How do you grip a surface that mixes very small side chains with long, charged ones? This site on a DUF3703 domain-containing protein consists of helices rich in alanine, glutamate and arginine, plus a short loop containing prolines. Alanine offers little to hold, while charged groups are costly to pull out of water unless they find a partner.

Here we compare variants of a nanobody against that site. Every structure and binding outcome below is a computed prediction, and none has been measured in an assay.

Target sequence: MPPALLEAFTAEMAAARAPGPVAQRWRAAERAHILSQPWPWPHARTHGVMLRLALRDRDVRETVGQLVRLAVAAPGSAAGKYPDGNTGRTRAGLTTPMPIPDDLAALLREAGVALRP

Starting nanobody: QVQLVESGGGLVQPGGSLRLSCAASGFNIKDYFMTWVRQAPGKGPEWIADIYGKVRQNRDDSTKGRFTISRDNAKNTLYLQMTSLKPEDTALYYCTALDPSPDWYEDAPDYRGPGTQVTVSS

A model of the two together, with the target as the first chain:
């Protein structure tokens, strides 16, 4: 993961675990997921964080969805098979491309990550 | 020994200003994810703002720009500038530090100070 992305990714991962509103912690985890998908280990770690959030929220559906995603994240990234902009949430769908927030798209482009139009 | 000590709280009238400080020892705040959190009686913790790295500074929209987080890495001190204070801002304000290390296997310990009381009352 390029250094500029690593700083942004690290900040979002820390925000997901830091004290804060539930919605803000999930937003941070989603942003970290969007940044991390091209890289197997960072990608898998975002689902680990999301699993912890789901367990803390006592959300059974999200917990089950995160277990599945945790299992397939690293292989998917290694094969280059990941949906651009996907938030990683269970309701988002495992393979569903989603619009990438403008600030994250700029970071990804600056890091040389190819974005699918 | 890791330690966070907040100061600068007190009693202030509505519309007033305070600057809170969080002095850190035992680690360098430049390497940590630093937050300001407040807790009012009978409520859960409320995140106020965070700072990390060269460019990340986020703050809660509910304060509408009244609160500004900053830090002085040379003094190893985190700040929260509060303006236009309202009675609903009355709370215990404390800082936290989270090690964002990429190789940890559990949640890193949240270091937190004892807090400084801010009371906004006429």

Each step makes two script-chosen changes to the incumbent, the best design so far. All changes fall in the nanobody's three binding loops, CDR1, CDR2 and CDR3.

## Step 1: Positions 56 and 98

With Arg56 to His in CDR2 and Leu98 to Lys in CDR3, predicted affinity falls sharply. In the starting binder, Arg56 forms a salt bridge with target Glu12, and Leu98 rests against target Ala14 and Arg17. The variant has no reliable pose, so we can only infer the cause: histidine may lose the bridge, and lysine would put positive charge beside an arginine. The starting design stays.

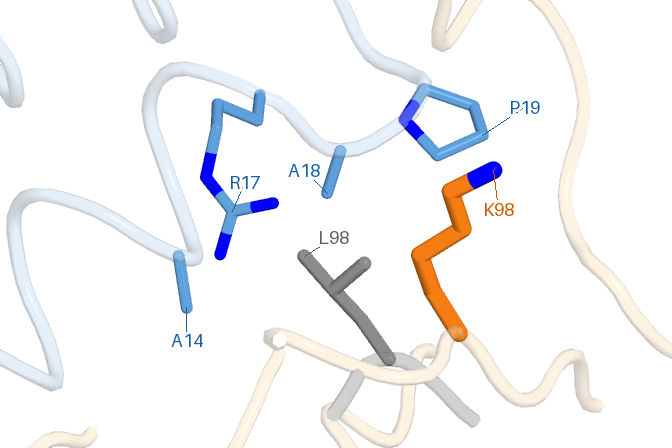
Leu98 to Lys, with the old side chain in gray, the new one in orange, and target Ala14, Arg17, Ala18 and Pro19 in blue. The close-ups each come from a single predicted structure, whose polar contacts are dashed; a bond that most other predictions lack is treated as absent in the text.

## Step 2: Positions 50 and 101

Asp50 to Gly in CDR2 and Ser101 to Phe in CDR3 leave predicted binding about where it was. Asp50 only grazes the target, so glycine gives up little. Phe101 finds a new contact with target Thr10, but binder Arg56 loses its salt bridge. Gains and losses may cancel, and neither change is kept.

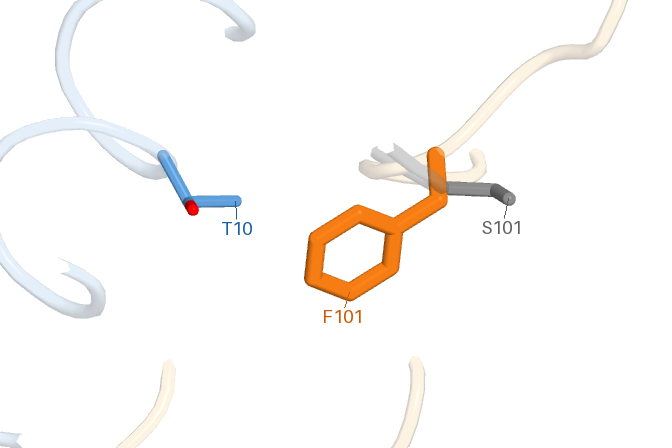
Ser101 to Phe beside target Thr10.

## Step 3: Positions 53 and 99

After Gly53 to Tyr in CDR2 and Asp99 to Glu in CDR3, modelled engagement is comparable to the incumbent's. The tyrosine leans on target Glu7, while either acid at 99 merely brushes target Arg17. The pose shifts, giving binder Arg59 a salt bridge to target Glu12 but costing binder Lys54 its backbone hydrogen bond to target Glu7. It looks like an even trade, and the incumbent stands.

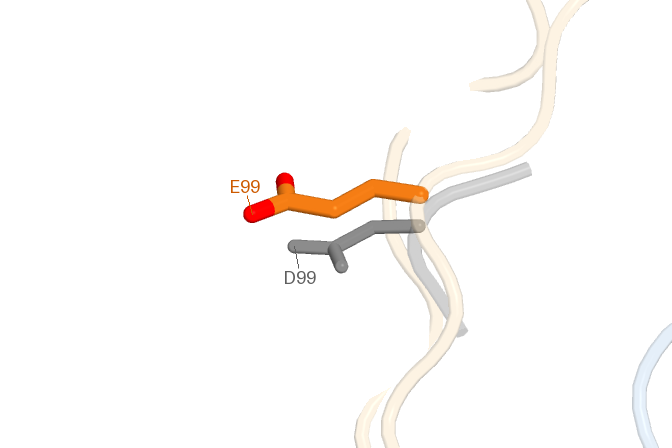
Asp99 to Glu, with no target residue near enough to draw.

## Step 4: Positions 102 and 106

Pro102 to Gly and Glu106 to Asp, both in CDR3, are estimated to make little difference to binding. The backbone hydrogen bond at 102 moves from target Arg45 to target Arg17, and Asp106 makes one to the same Arg17. Glycine's extra flexibility may offset the added bond. Neither change carries forward.

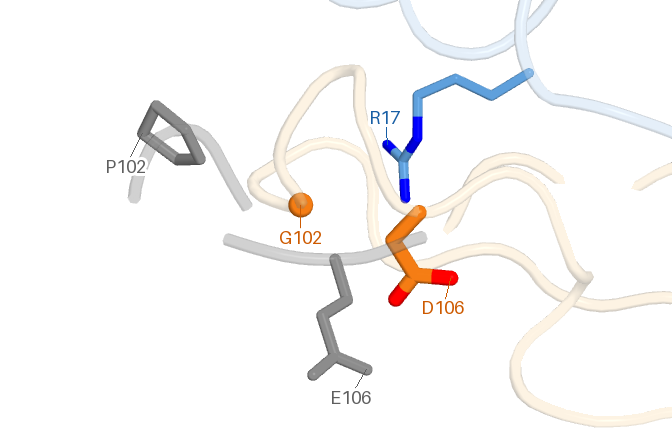
Pro102 to Gly and Glu106 to Asp near target Arg17, with the old binder overlaid on the new pose.

## Step 5: Positions 33 and 108

The variant with Phe33 to Leu in CDR1 and Ala108 to Pro in CDR3 has a far tighter predicted grip. Leucine covers only target Ala14 and Ala15, less than phenylalanine does. Pro108 settles against target Arg17, which alanine hardly reaches. Binder Pro102 and Asp103 gain backbone hydrogen bonds to that arginine, and Asp103 forms a salt bridge with target Arg45, although binder Arg56 loses its own bridge.

Proline restricts the backbone and may hold CDR3 in a shape that suits target Arg17, but this pair cannot tell us which change deserves credit. Both enter the new incumbent.

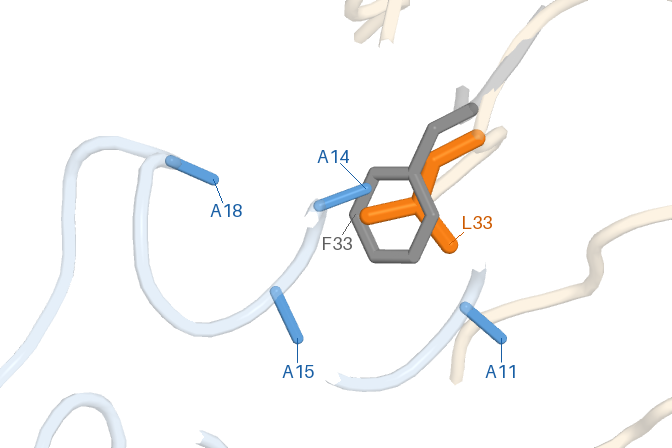
Phe33 to Leu among target Ala11, Ala14, Ala15 and Ala18.

## Step 6: Positions 33 and 102

Given Leu33 to Met and Pro102 to Asp, the nanobody is predicted to bind much less readily. Methionine touches target Ala11 in place of Ala15. Asp102 keeps the backbone bond to target Arg17, but binder Asp103 loses its own, and binder Trp104 stops resting on target Arg45. Removing the proline may unsettle CDR3, though glycine is tolerated in step 4, so the added charge or the methionine could matter more. The incumbent stays.

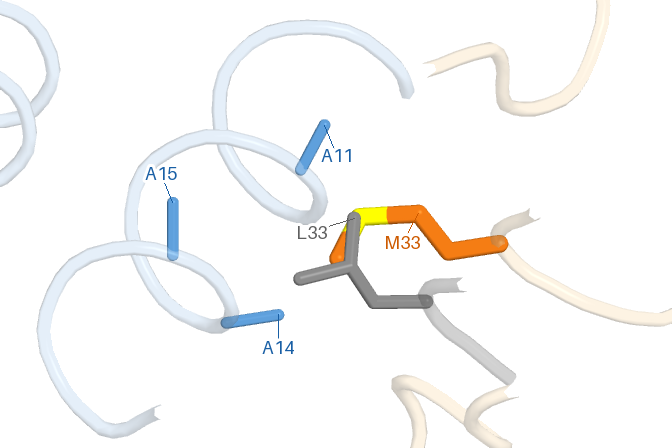
Leu33 to Met with target Ala11, Ala14 and Ala15.

## Step 7: Positions 59 and 107

When Arg59 to Asn in CDR2 joins Asp107 to Trp in CDR3, computed affinity plunges. In the incumbent, Arg59 pairs with target Glu12, and Asp107 with target Arg52 and Arg56. Neutral replacements cannot form these salt bridges, a plausible cause, although the variant cannot be placed with confidence. Both changes are dropped.

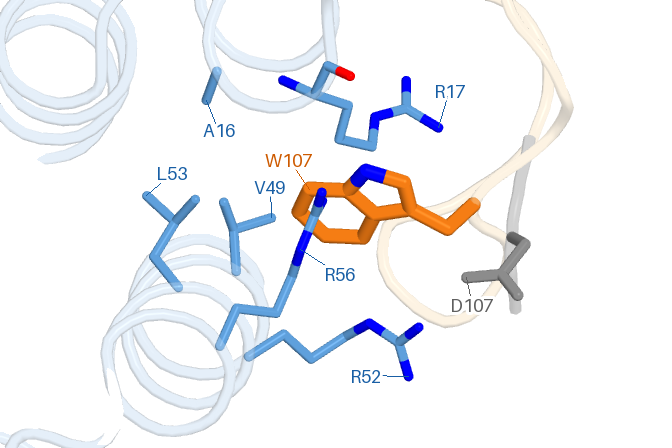
Asp107 to Trp amid target residues including Arg17, Arg52 and Arg56.

## Step 8: Positions 104 and 108

Placing Trp104 to Glu and Pro108 to Arg in the incumbent's CDR3 shifts predicted binding steeply downward. Trp104 nestles among target Arg45, Gly48, Val49, Arg52 and Leu70, a patch suited to a broad, mostly nonpolar ring. Glutamate leaves that patch, Arg108 finds no lasting partner, and backbone bonds to target Arg17 disappear. The loop seems to lose its footing, and the incumbent remains.

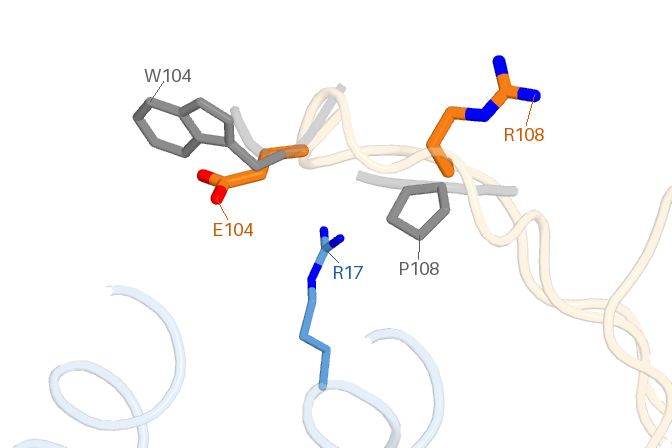
Trp104 to Glu and Pro108 to Arg near target Arg17, with the old binder overlaid on the new pose.

## Step 9: Positions 52 and 104

With Tyr52 to Ile in CDR2 and Trp104 to Asp, modelled engagement is reduced. Binder Tyr52 spans target Glu7, Thr10 and Ala11, whereas isoleucine reaches only Glu7. Asp104 trades the tryptophan's packing for a backbone bond to target Arg17. The pose shifts, and fresh contacts from the nanobody framework may cushion the loss. Neither change is kept.

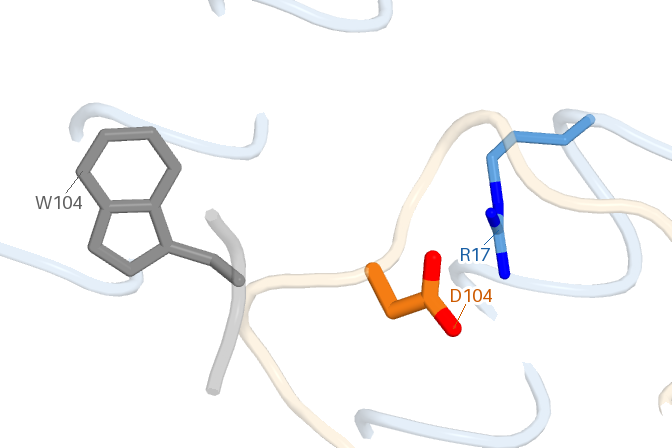
Trp104 to Asp near target Arg17, with the old binder overlaid on the new pose.

## Step 10: Positions 55 and 103

Val55 to Phe in CDR2 and Asp103 to Trp in CDR3 are predicted to diminish binding. Phenylalanine keeps valine's contacts with target Ala8 and Ala11, and exchanges target Glu7 for target Glu12 and Leu107. Trp103 retains the backbone bond to target Arg17 but cannot form a salt bridge with target Arg45. Wider packing may not repay a lost charge pair, and the incumbent holds.

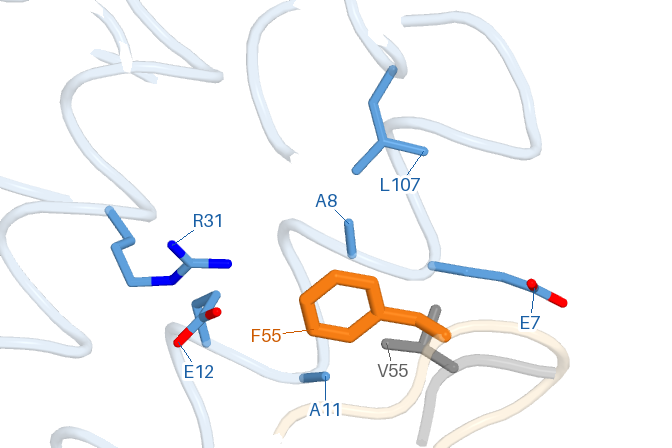
Val55 to Phe amid target residues including Glu7, Ala8, Ala11 and Glu12.

## Step 11: Positions 54 and 105

The variant carrying Lys54 to His in CDR2 and Tyr105 to Gln in CDR3 has a looser computed grip. Both positions keep their backbone bonds, to target Glu7 and Arg52 respectively, and histidine even adds a hydrogen bond to that glutamate. However, binder Trp104 loses its packing against target Arg52, so perhaps Tyr105 helps seat its neighbor. The changes are set aside.

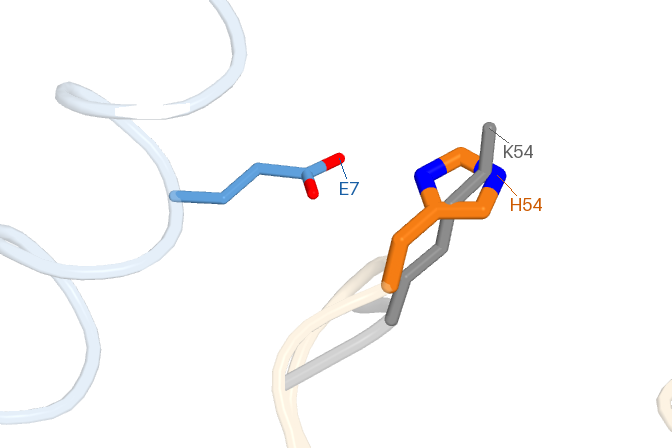
Lys54 to His beside target Glu7.

## Step 12: Positions 104 and 108

Given Trp104 to Tyr and Pro108 to Ala, the nanobody is expected to bind far less readily. Although aromatic, tyrosine does not take over the tryptophan's patch, and makes a backbone bond to target Arg17 instead. Ala108 gives up the proline's contact with that arginine, binder Asp103 and Glu106 lose their bonds to it, and binder Asp107 loses its bridge to target Arg52. CDR3 appears to depend on these contacts as a unit. The incumbent stays.

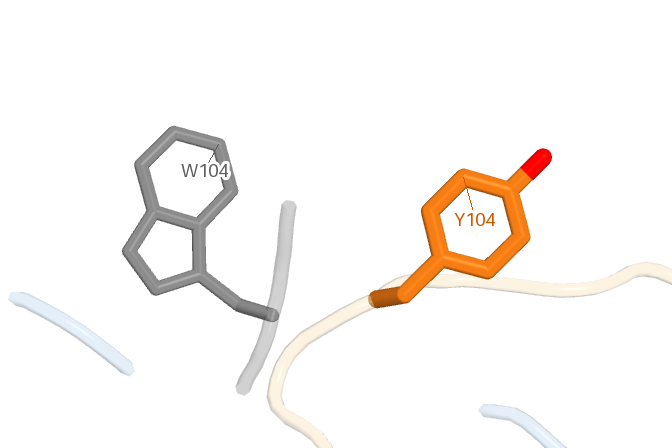
Trp104 to Tyr, with the old binder overlaid on the new pose and no target residue near enough to draw.

## Step 13: Positions 52 and 105

With Tyr52 to Gly and Tyr105 to Asp, predicted affinity drops a long way. No trustworthy pose emerges to explain it. Glycine removes the ring that covers target Glu7, Thr10 and Ala11, while aspartate adds charge to an already acidic CDR3. Either could be responsible, and neither is kept.

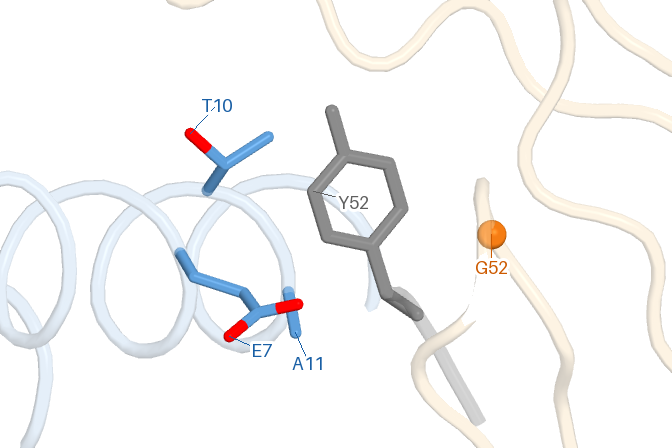
Tyr52 to Gly with target Glu7, Thr10 and Ala11.

## Step 14: Positions 33 and 56

Leu33 to Phe and Arg56 to Ile, placed in the incumbent, shift predicted binding favorably. Phenylalanine, the starting residue, adds target Ala11 to the Ala14 and Ala15 that leucine covers. A flat ring plausibly suits this low bed of methyl groups. Neither the old nor the new residue at binder position 56 holds a steady contact, so contacts reveal no role for isoleucine, though it may contribute. This variant becomes the incumbent.

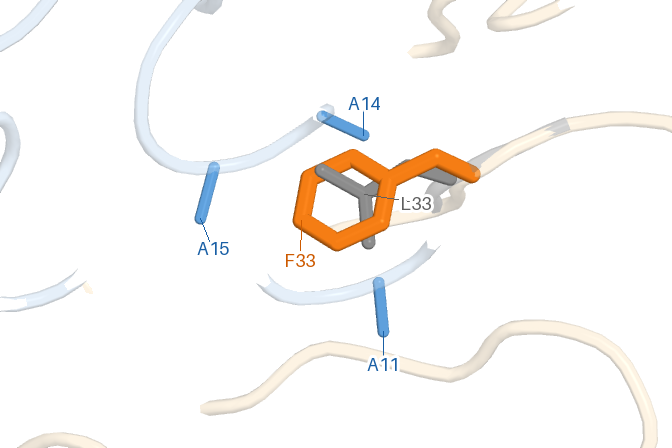
Leu33 to Phe with target Ala11, Ala14 and Ala15.

## Step 15: Positions 33 and 103

After Phe33 to Arg and Asp103 to Glu, modelled engagement is greatly reduced. The pose is too uncertain to read. Arginine would bring a charge onto target alanines that cannot balance it, and the longer glutamate might fit target Arg45 less well than aspartate does. The incumbent is unchanged.

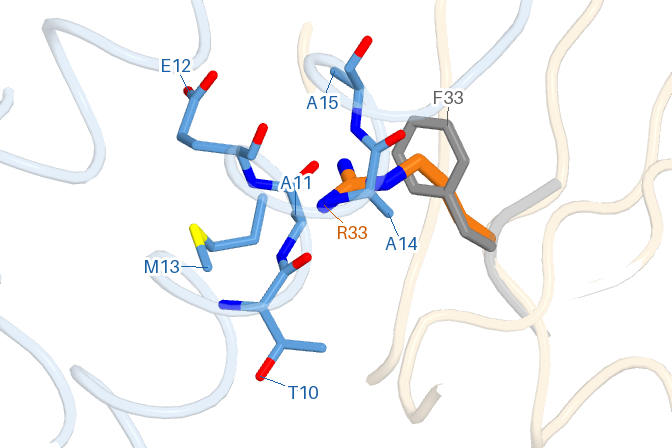
Phe33 to Arg along target Thr10 through Ala15, with the variant overlaid on the earlier design's pose.

## Step 16: Positions 57 and 110

Gln57 to Ile in CDR2 and Asp110 to Tyr in CDR3 are predicted to boost binding. Position 57 exchanges a hydrogen bond to target Glu12 for nonpolar contact with target Ala11. Position 110 still meets target Pro19, now with an aromatic ring, usually a better partner for proline than a carboxylate. Binder Arg59 loses its bridge to target Glu12 but gains a hydrogen bond to target Gln24, and framework Trp47 gains one to the backbone of target Pro19. Better-matched packing may outweigh the lost bridge, and both changes are kept.

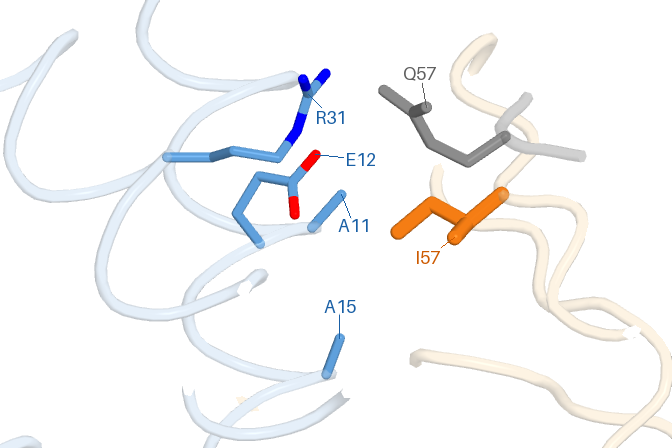
Gln57 to Ile with target Ala11, Glu12, Ala15 and Arg31.

## What this target wants

The step 16 variant is the best of the series, with a confidently modelled interface and predicted binding far above the start. Its net changes are Arg56 to Ile, Gln57 to Ile, Ala108 to Pro and Asp110 to Tyr.

Final nanobody: QVQLVESGGGLVQPGGSLRLSCAASGFNIKDYFMTWVRQAPGKGPEWIADIYGKVIINRDDSTKGRFTISRDNAKNTLYLQMTSLKPEDTALYYCTALDPSPDWYEDPPYYRGPGTQVTVSS

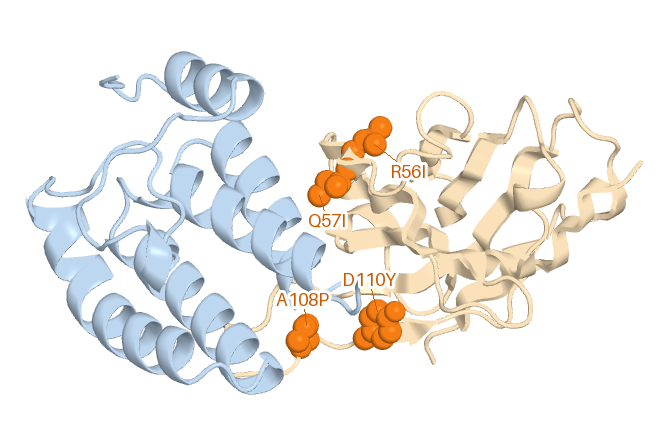
The final complex, with the target in pale blue, the binder in pale orange and side chains that differ from the start as orange spheres.

Because the changes come in pairs, preferences at single positions remain inferences. Over the target's alanine-rich helix, the predictions favor aromatic or nonpolar side chains: binder Phe33, Tyr52, Val55, Ile57 and Leu98. Around target Pro19 they favor the rings of binder Trp47 and Tyr110.

Facing the target's arginines, they favor a CDR3 with Trp104 in the patch around target Val49 and Leu70, Tyr105 beside it, and Asp103 and Asp107 paired with target Arg45 and Arg52. Binder Pro108 rests on target Arg17, while binder positions 102, 103 and 106 hold that arginine through backbone hydrogen bonds.

The predictions argue against putting charge at binder positions 33, 98 or 104, shrinking the aromatics at 52, 104 or 105, replacing Pro108, or trading the acids at 103 and 107 for bulk. A salt bridge to target Glu12 appears dispensable, so the favored design meets the alanines with nonpolar surface and keeps its charge pairs for the target's arginines.